User: The target is protein adenylyltransferase.

Target sequence: MTSAADIRKTLRKHKPLLRKKFKVRKIGIFGSYVRGEQSKKSDVDILVDFSEPIGWEIVDLKELLEDALGLKVDLVVARALKPRLAAGILKEVVYA

Starting minibinder sequence: GIEGSRREFDRLLAELRRIAAELIAAIQAGDDELKDRKQREFVASAKEIEAFVAKIPNPAFRRALHDEPGKILLDVSAQVINARLDRKERRRRQ

Structure prediction before any mutation:
Amino acid sequence: MTSAADIRKTLRKHKPLLRKKFKVRKIGIFGSYVRGEQSKKSDVDILVDFSEPIGWEIVDLKELLEDALGLKVDLVVARALKPRLAAGILKEVVYA
Amino acid sequence: GIEGSRREFDRLLAELRRIAAELIAAIQAGDDELKDRKQREFVASAKEIEAFVAKIPNPAFRRALHDEPGKILLDVSAQVINARLDRKERRRRQ
């Protein structure tokens, strides 16, 4: 079963592309994969923060991450979260 | 023309917003099959808008229409994300 460490390694490998094409400043994993509670069908919760406003690239970014990881991805933009939800996520996130 | 292209762009955005609302409703209802279908429709709708904008000949107009949906996509994505996470939290409490 894919581990958070495996996912983190794959994200780290892609960081140059993520920063250049998708303006990703920070990217991390949270949720079930970080807590070791994932199943084979679990989506990977990925937290992303961008260095500048993006638009259409968010659709392509999700697809790129799913292709790279071989897993369904729940892509979460840090600035879009309600403050209550953000606080909990930021406490557990593991950045690549 | 510009007016015709703007009208079609607005129609496509209205469709994207409608699909987003249906997706949020499916998440809230716990209907995973409908959620998956609406997620695919949302992505297809977003790509249709991207393709439409890419074909606009006037560079300034194309840039303007490229930037406008970025805010809308982020807003809709935020609503979907927060609905999904709120539902996850409620399930854990019950």

All structures and binding effects here are computed predictions, not measurements.

The first trial is Asn82Lys. Binder Asn82 hydrogen-bonds to the backbone of target Ala80 and Lys82 and rests against that lysine. How does predicted affinity change?

Expert: It falls, so the starting design remains the template, the best design so far. The variant cannot be placed reliably on the target, so its contacts offer no explanation.

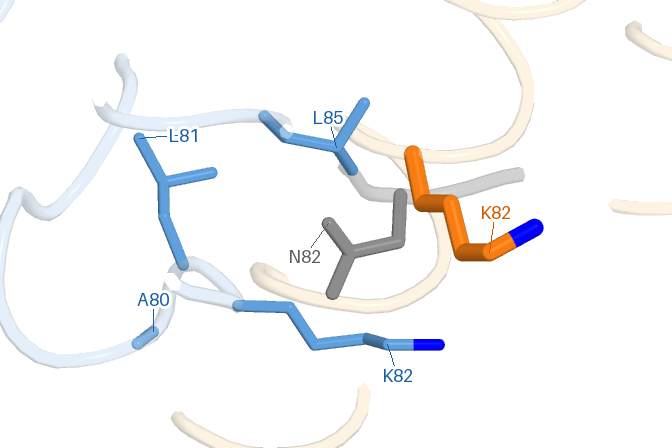
Asn82Lys near target Ala80, Leu81, Lys82 and Leu85, with the old side chain gray, the new one orange and target residues blue. The close-ups each come from a single predicted structure, whose polar contacts are dashed; the text follows the consensus of the predictions, so the two can differ.

User: Binder Ala46 grazes target Trp56 and Val59, and binder Leu73 leans on that tryptophan. Does Ala46Leu/Leu73Val bind less or more avidly than the template?

Expert: About equally avidly in the prediction, so neither substitution is kept. Leu46 reaches both target residues, and Val73 still meets Trp56. Enlarging one side chain may offset shrinking the other.

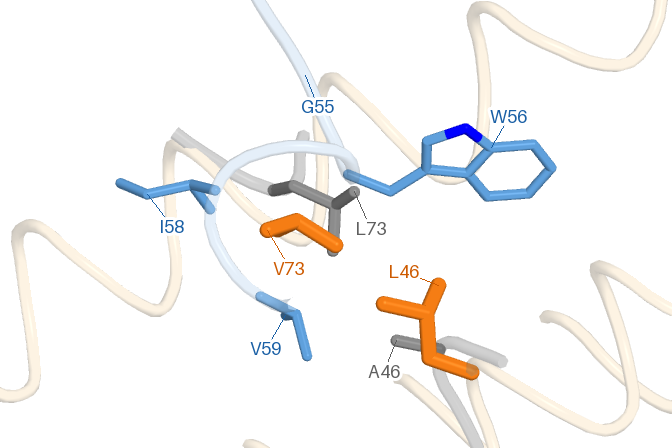
Ala46Leu/Leu73Val beside target Trp56, Ile58 and Val59.

User: Binder Glu50 lies against target Trp56, near the like charge of target Asp60, while binder Asn82 holds the target backbone. Glu50Leu/Asn82Glu: keep or toss?

Expert: Either; predicted binding is about the same, and the template stays. Leu50 retains the tryptophan contact without the repulsion. Glu82 trades the backbone bonds for a salt bridge to target Lys82, while binder Asp86 and Glu89 lose bridges to target Lys82 and Arg84, respectively. Gains and losses may cancel.

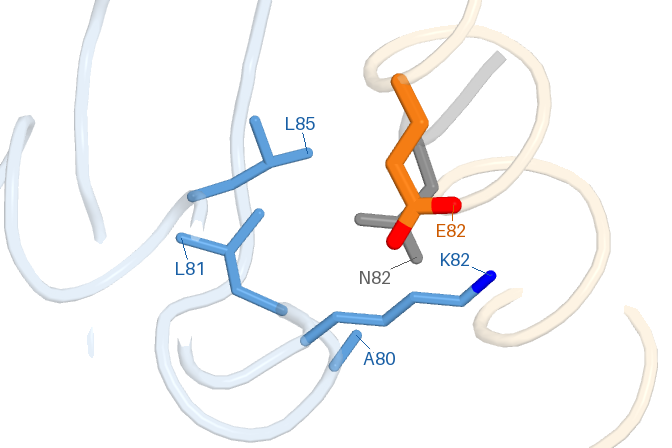
Asn82Glu beside target Ala80, Lys82 and Leu85.

User: Binder Val43 skims target Val59 and Glu63, and binder Pro69 sits against target Trp56. Could Val43Thr/Pro69Gly weaken the interaction?

Expert: Unlikely; it is predicted to strengthen it greatly, and this becomes the template. Both new residues make only slight contact, but binder Leu73 now reaches target Ile58 and binder Leu85 reaches target Phe30, although packing against target Ala80 and Asp74 is reduced. Proline strains helices, so removing it may let the third helix settle better. This trial does not separate the two substitutions.

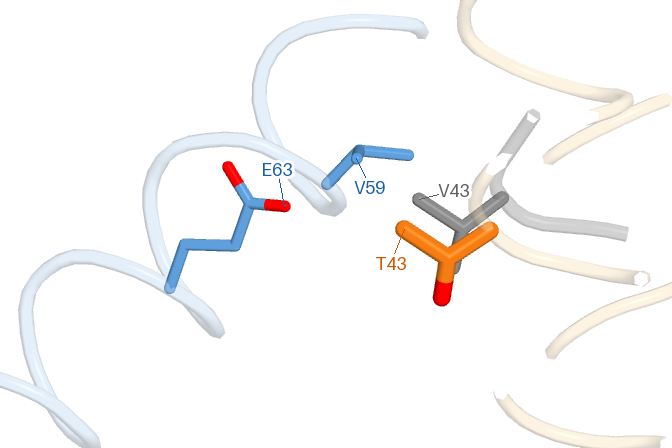
Val43Thr near target Val59 and Glu63.

User: In the binder's second helix, Glu50 still touches target Trp56 close to target Asp60. Would Glu50Ile bind better or worse than the template?

Expert: Neither; it is modelled as about the same and is not adopted. Ile50 keeps the tryptophan contact and removes the like-charge pairing, which suggests that this repulsion costs little.

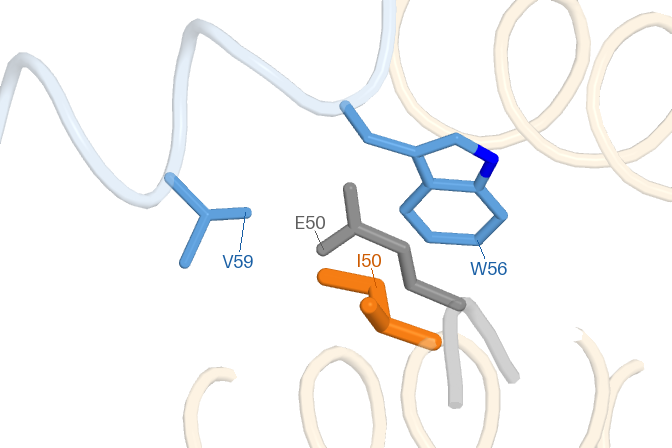
Glu50Ile beside target Trp56 and Val59.

User: Binder Gly69 only brushes target Trp56. Describe the change in predicted affinity from Gly69Leu.

Expert: Predicted affinity falls sharply, so glycine stays. Leu69 finds no lasting contact, and binder Lys47 and Ile49 lose their packing against target Val59 and Trp56, respectively. Binder His66 exchanges its backbone hydrogen bond to that tryptophan for a different hydrogen bond. Bulk here probably disturbs how both helices fit around the ring.

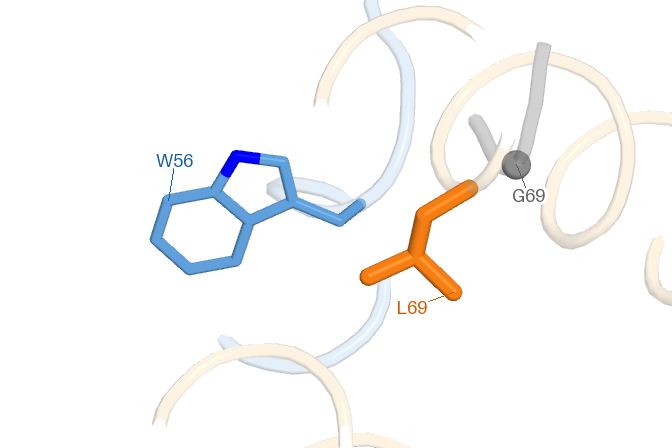
Gly69Leu near target Trp56.

User: Binder Glu50 touches target Trp56, binder Asn82 bonds to the target backbone, and binder Asp86 pairs with target Lys82 and Arg84. Does Glu50Ala/Asn82Leu/Asp86Glu bind less or more avidly?

Expert: Less avidly, by prediction, so the template stands. Ala50 still meets the tryptophan. Leu82 touches target Leu85 but cannot make asparagine's hydrogen bonds, Glu86 has no stable partner, and binder Glu89 loses its bridge to target Arg84. The lost polar contacts are a plausible cause, though no single substitution can be blamed.

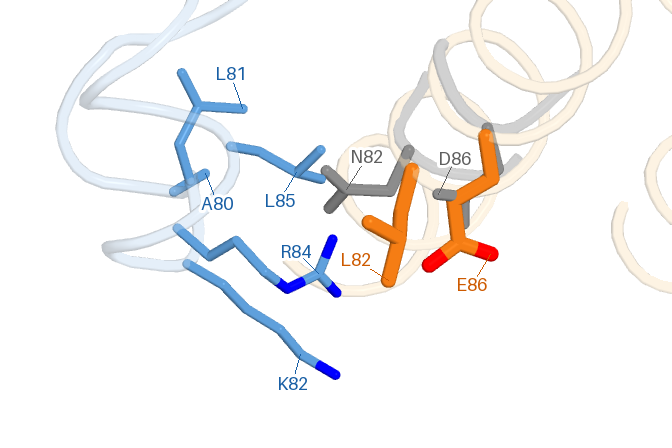
Asn82Leu/Asp86Glu near target Ala80, Lys82, Arg84 and Leu85.

User: Ser77, in the binder's third helix, hardly reaches target Ile58. Ser77His: keep or toss, binding-wise?

Expert: Keep; predicted binding improves, making this the template. His77 lies against target Ile58 and hydrogen-bonds to the backbone of Leu75 in a target strand, which binder Ile81 now also touches. Histidine seems to span a gap that serine cannot, offering both a ring for packing and a nitrogen for bonding.

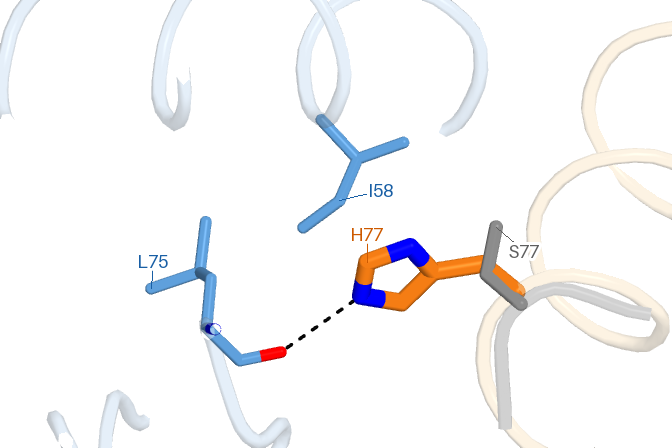
Ser77His beside target Ile58 and Leu75.

User: Binder Asp86 forms salt bridges with target Lys82 and Arg84. Could Asp86Glu alone weaken the interaction?

Expert: Unlikely; it is expected to stay similar, and aspartate remains. Glu86 keeps the bridge to target Lys82 and exchanges the other for contact with target Leu85. Either acid appears acceptable, hinting that the earlier triple substitution suffered from its other changes or from the combination.

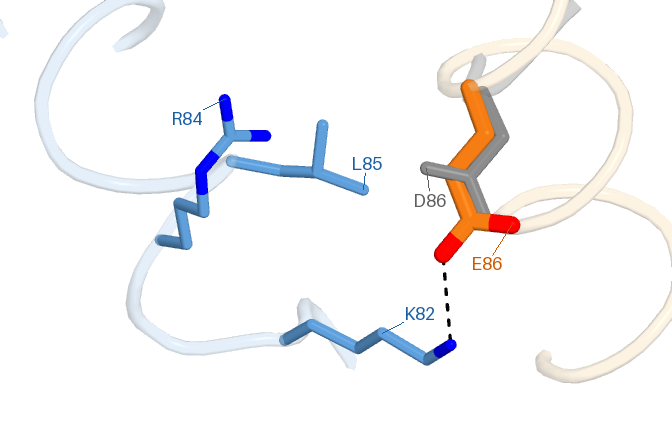
Asp86Glu near target Lys82, Arg84 and Leu85.

User: Binder Glu50 contacts target Trp56, binder Leu73 contacts target Trp56 and Ile58, and binder Arg84 bridges to target Asp43 and Asp74. Would Glu50Ile/Leu73Phe/Arg84Lys bind better or worse?

Expert: Better, according to the prediction, and all three enter the template. Ile50 and Phe73 keep the old contacts and each add target Val59, while Lys84 retains only the Asp74 bridge. The larger aromatic ring may cover the hydrophobic patch more fully. Glu50Ile alone made little difference earlier, but Phe73 is not isolated, so the credit belongs to the set.

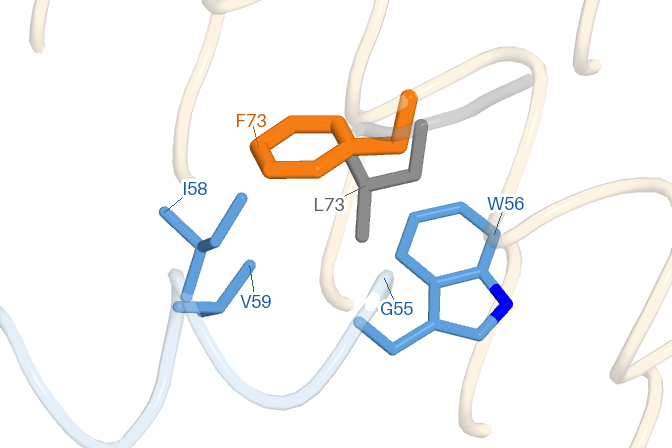
Leu73Phe beside target Gly55, Trp56, Ile58 and Val59.

User: Binder Ile49 meets target Trp56, binder Lys84 pairs with target Asp74, and binder Leu85 nestles among target Phe30, Val76 and Leu85. What does Ile49Arg/Lys84Arg/Leu85Met do to predicted affinity?

Expert: It drops steeply, and the template is unchanged. Arg49 still meets the tryptophan and Met85 adds target Leu81 and Ile89, but Arg84 scarcely reaches target Asp74. Binder His77 loses its bond to the target backbone, and binder Asp86 its bridge to target Lys82. The extra hydrophobic contact apparently cannot repay those losses, whichever substitution causes them.

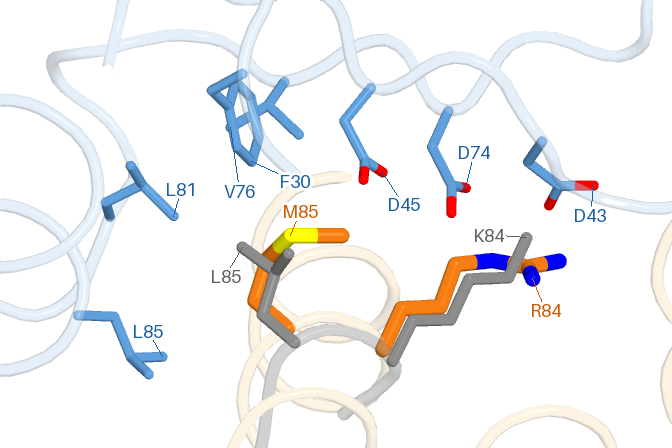
Lys84Arg/Leu85Met near target Phe30, Asp74, Val76, Leu81 and Leu85.

User: Binder Gly70 makes only glancing contact with target Gly55 and Trp56. Does Gly70His bind less or more avidly than the template?

Expert: Far less avidly in the model, so it is dropped. His70 touches target Ile54 and Gly55 and bonds to the latter's backbone. However, binder His66 loses its backbone bond to target Trp56, and binder Leu74 and Ile81 part from target Ile58 and Asp74. A large side chain against this loop probably pushes the helix out of position.

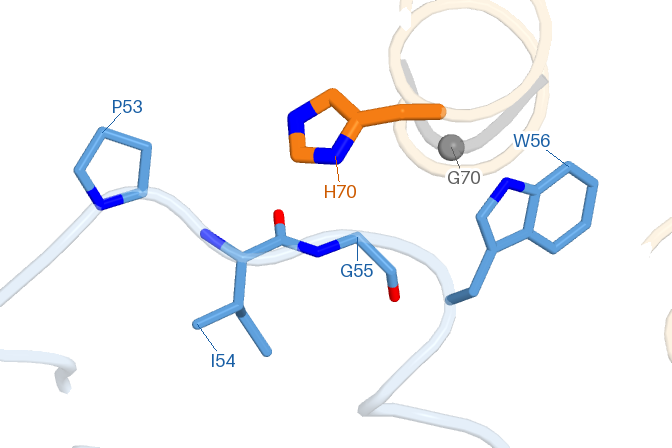
Gly70His beside target Pro53, Ile54, Gly55 and Trp56.

User: Binder Lys47 touches target Val59 and pairs with target Glu63. Binder His66 has packing and a backbone hydrogen bond with target Trp56, which binder Gly69 grazes. Lys47Ile/His66Ile/Gly69Leu: keep or toss?

Expert: Toss; predicted binding is much worse. Ile66 keeps the backbone bond and Leu69 touches the tryptophan, but binder Ile49 and Ile50 lose it. Ile47 has no stable contact, and binder Asp36 loses its bridge to target Lys72. This resembles Gly69Leu alone, though the other substitutions may contribute.

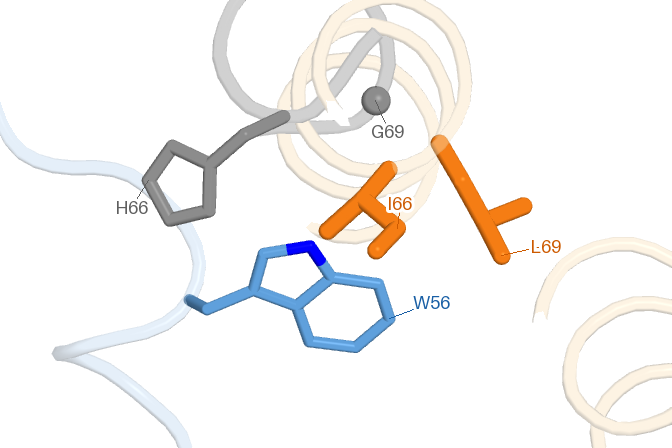
His66Ile/Gly69Leu around target Trp56.

User: Binder His66 has that packing and backbone bond with target Trp56. Could His66Met weaken the interaction?

Expert: Unlikely; computed binding stays similar, and histidine is retained. Met66 preserves both contacts. A backbone bond needs no particular side chain, and methionine seems to cover the ring adequately.

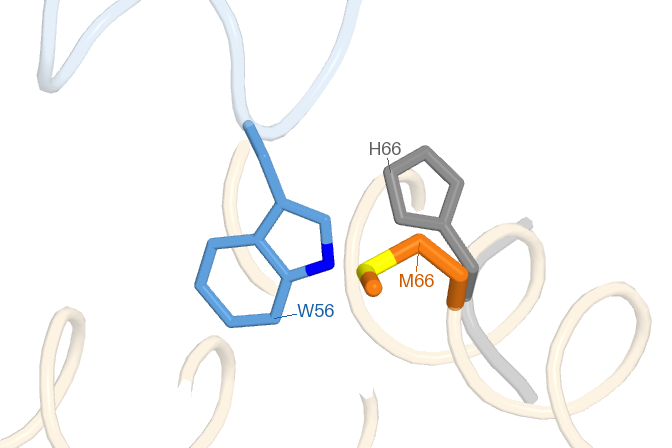
His66Met beside target Trp56.

User: Binder Asp36 and Lys84 form salt bridges with target Lys72 and Asp74, respectively. Would Asp36Asn/Lys84Arg bind better or worse?

Expert: Neither; the prediction is about level, so the template holds. Asn36 hydrogen-bonds to target Lys72, and Arg84 bridges to target Asp43 and Asp74. The changes may offset each other, or both may matter little.

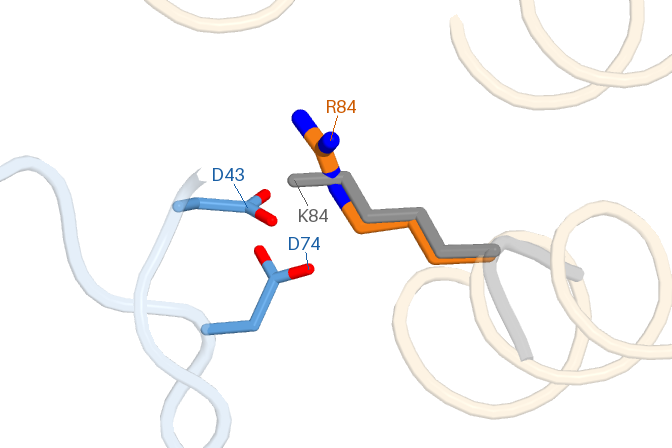
Lys84Arg near target Asp43 and Asp74.

User: Binder Lys84 still pairs with target Asp74. Describe the change in predicted affinity from Lys84Asn.

Expert: Predicted affinity holds steady, and lysine stays. Asn84 hydrogen-bonds to the same aspartate, while binder Lys35 gains a bridge to target Asp43. A polar partner without a charge may be enough here.

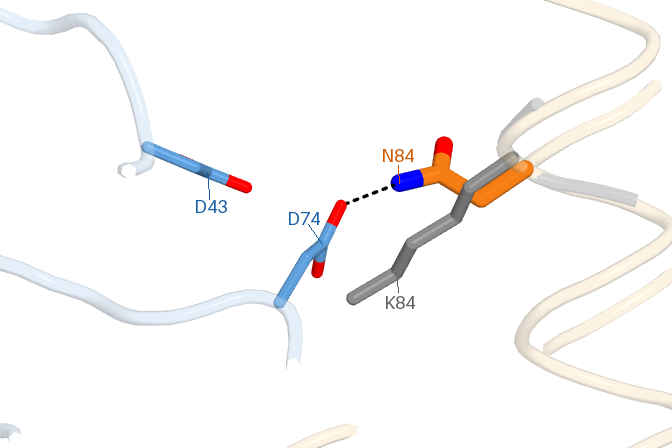
Lys84Asn near target Asp43 and Asp74.

User: Binder Leu85 fits against target Phe30, Val76 and Leu85. Does Leu85Pro bind less or more avidly?

Expert: Less avidly, as modelled, so leucine stays. Pro85 only skims target Leu85, and packing is lost at target Ile58, Val59 and Asp74, despite some new contacts elsewhere. Proline likely both underfills the hydrophobic site and distorts the helix.

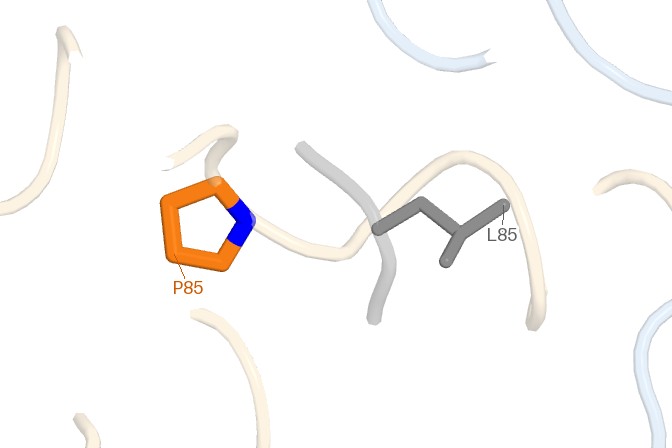
Leu85Pro with the old binder overlaid on the new pose and no target residue near enough to draw.

User: Which design is best overall?

Expert: The template carrying Val43Thr/Glu50Ile/Pro69Gly/Leu73Phe/Ser77His/Arg84Lys. It is predicted to bind far better than the start, with a confidently modelled interface.

Final sequence: GIEGSRREFDRLLAELRRIAAELIAAIQAGDDELKDRKQREFTASAKEIIAFVAKIPNPAFRRALHDEGGKIFLDVHAQVINAKLDRKERRRRQ

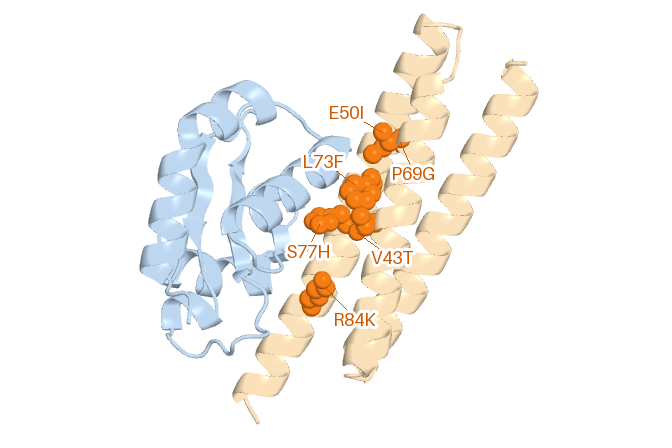
The final complex, with the target pale blue, the binder pale orange and side chains that differ from the start as orange spheres.

User: What does this target want from a binder?

Expert: The predictions favor hydrophobic cover for the target's Trp56, Ile58 and Val59 patch, supplied by binder Ile49, Ile50, Phe73 and Leu74, with histidine or methionine at 66. They favor glycine at binder positions 69 and 70, where room appears tight. Farther along, binder Ile81 and Leu85 cover target Val76, the leucine also reaching target Phe30 and Leu85.

Binder His77 and Asn82 supply hydrogen bonds to the target backbone. Around them, binder Lys47 pairs with target Glu63, binder Lys88 with target Asp45 and Asp74, and an acid at 86 with target Lys82. Binder position 84 tolerates several polar partners for target Asp74.

The predictions argue against bulk at binder positions 69 and 70, proline at 85 and lysine at 82, and against adding local contacts at the cost of hydrogen bonds and packing elsewhere along the helix.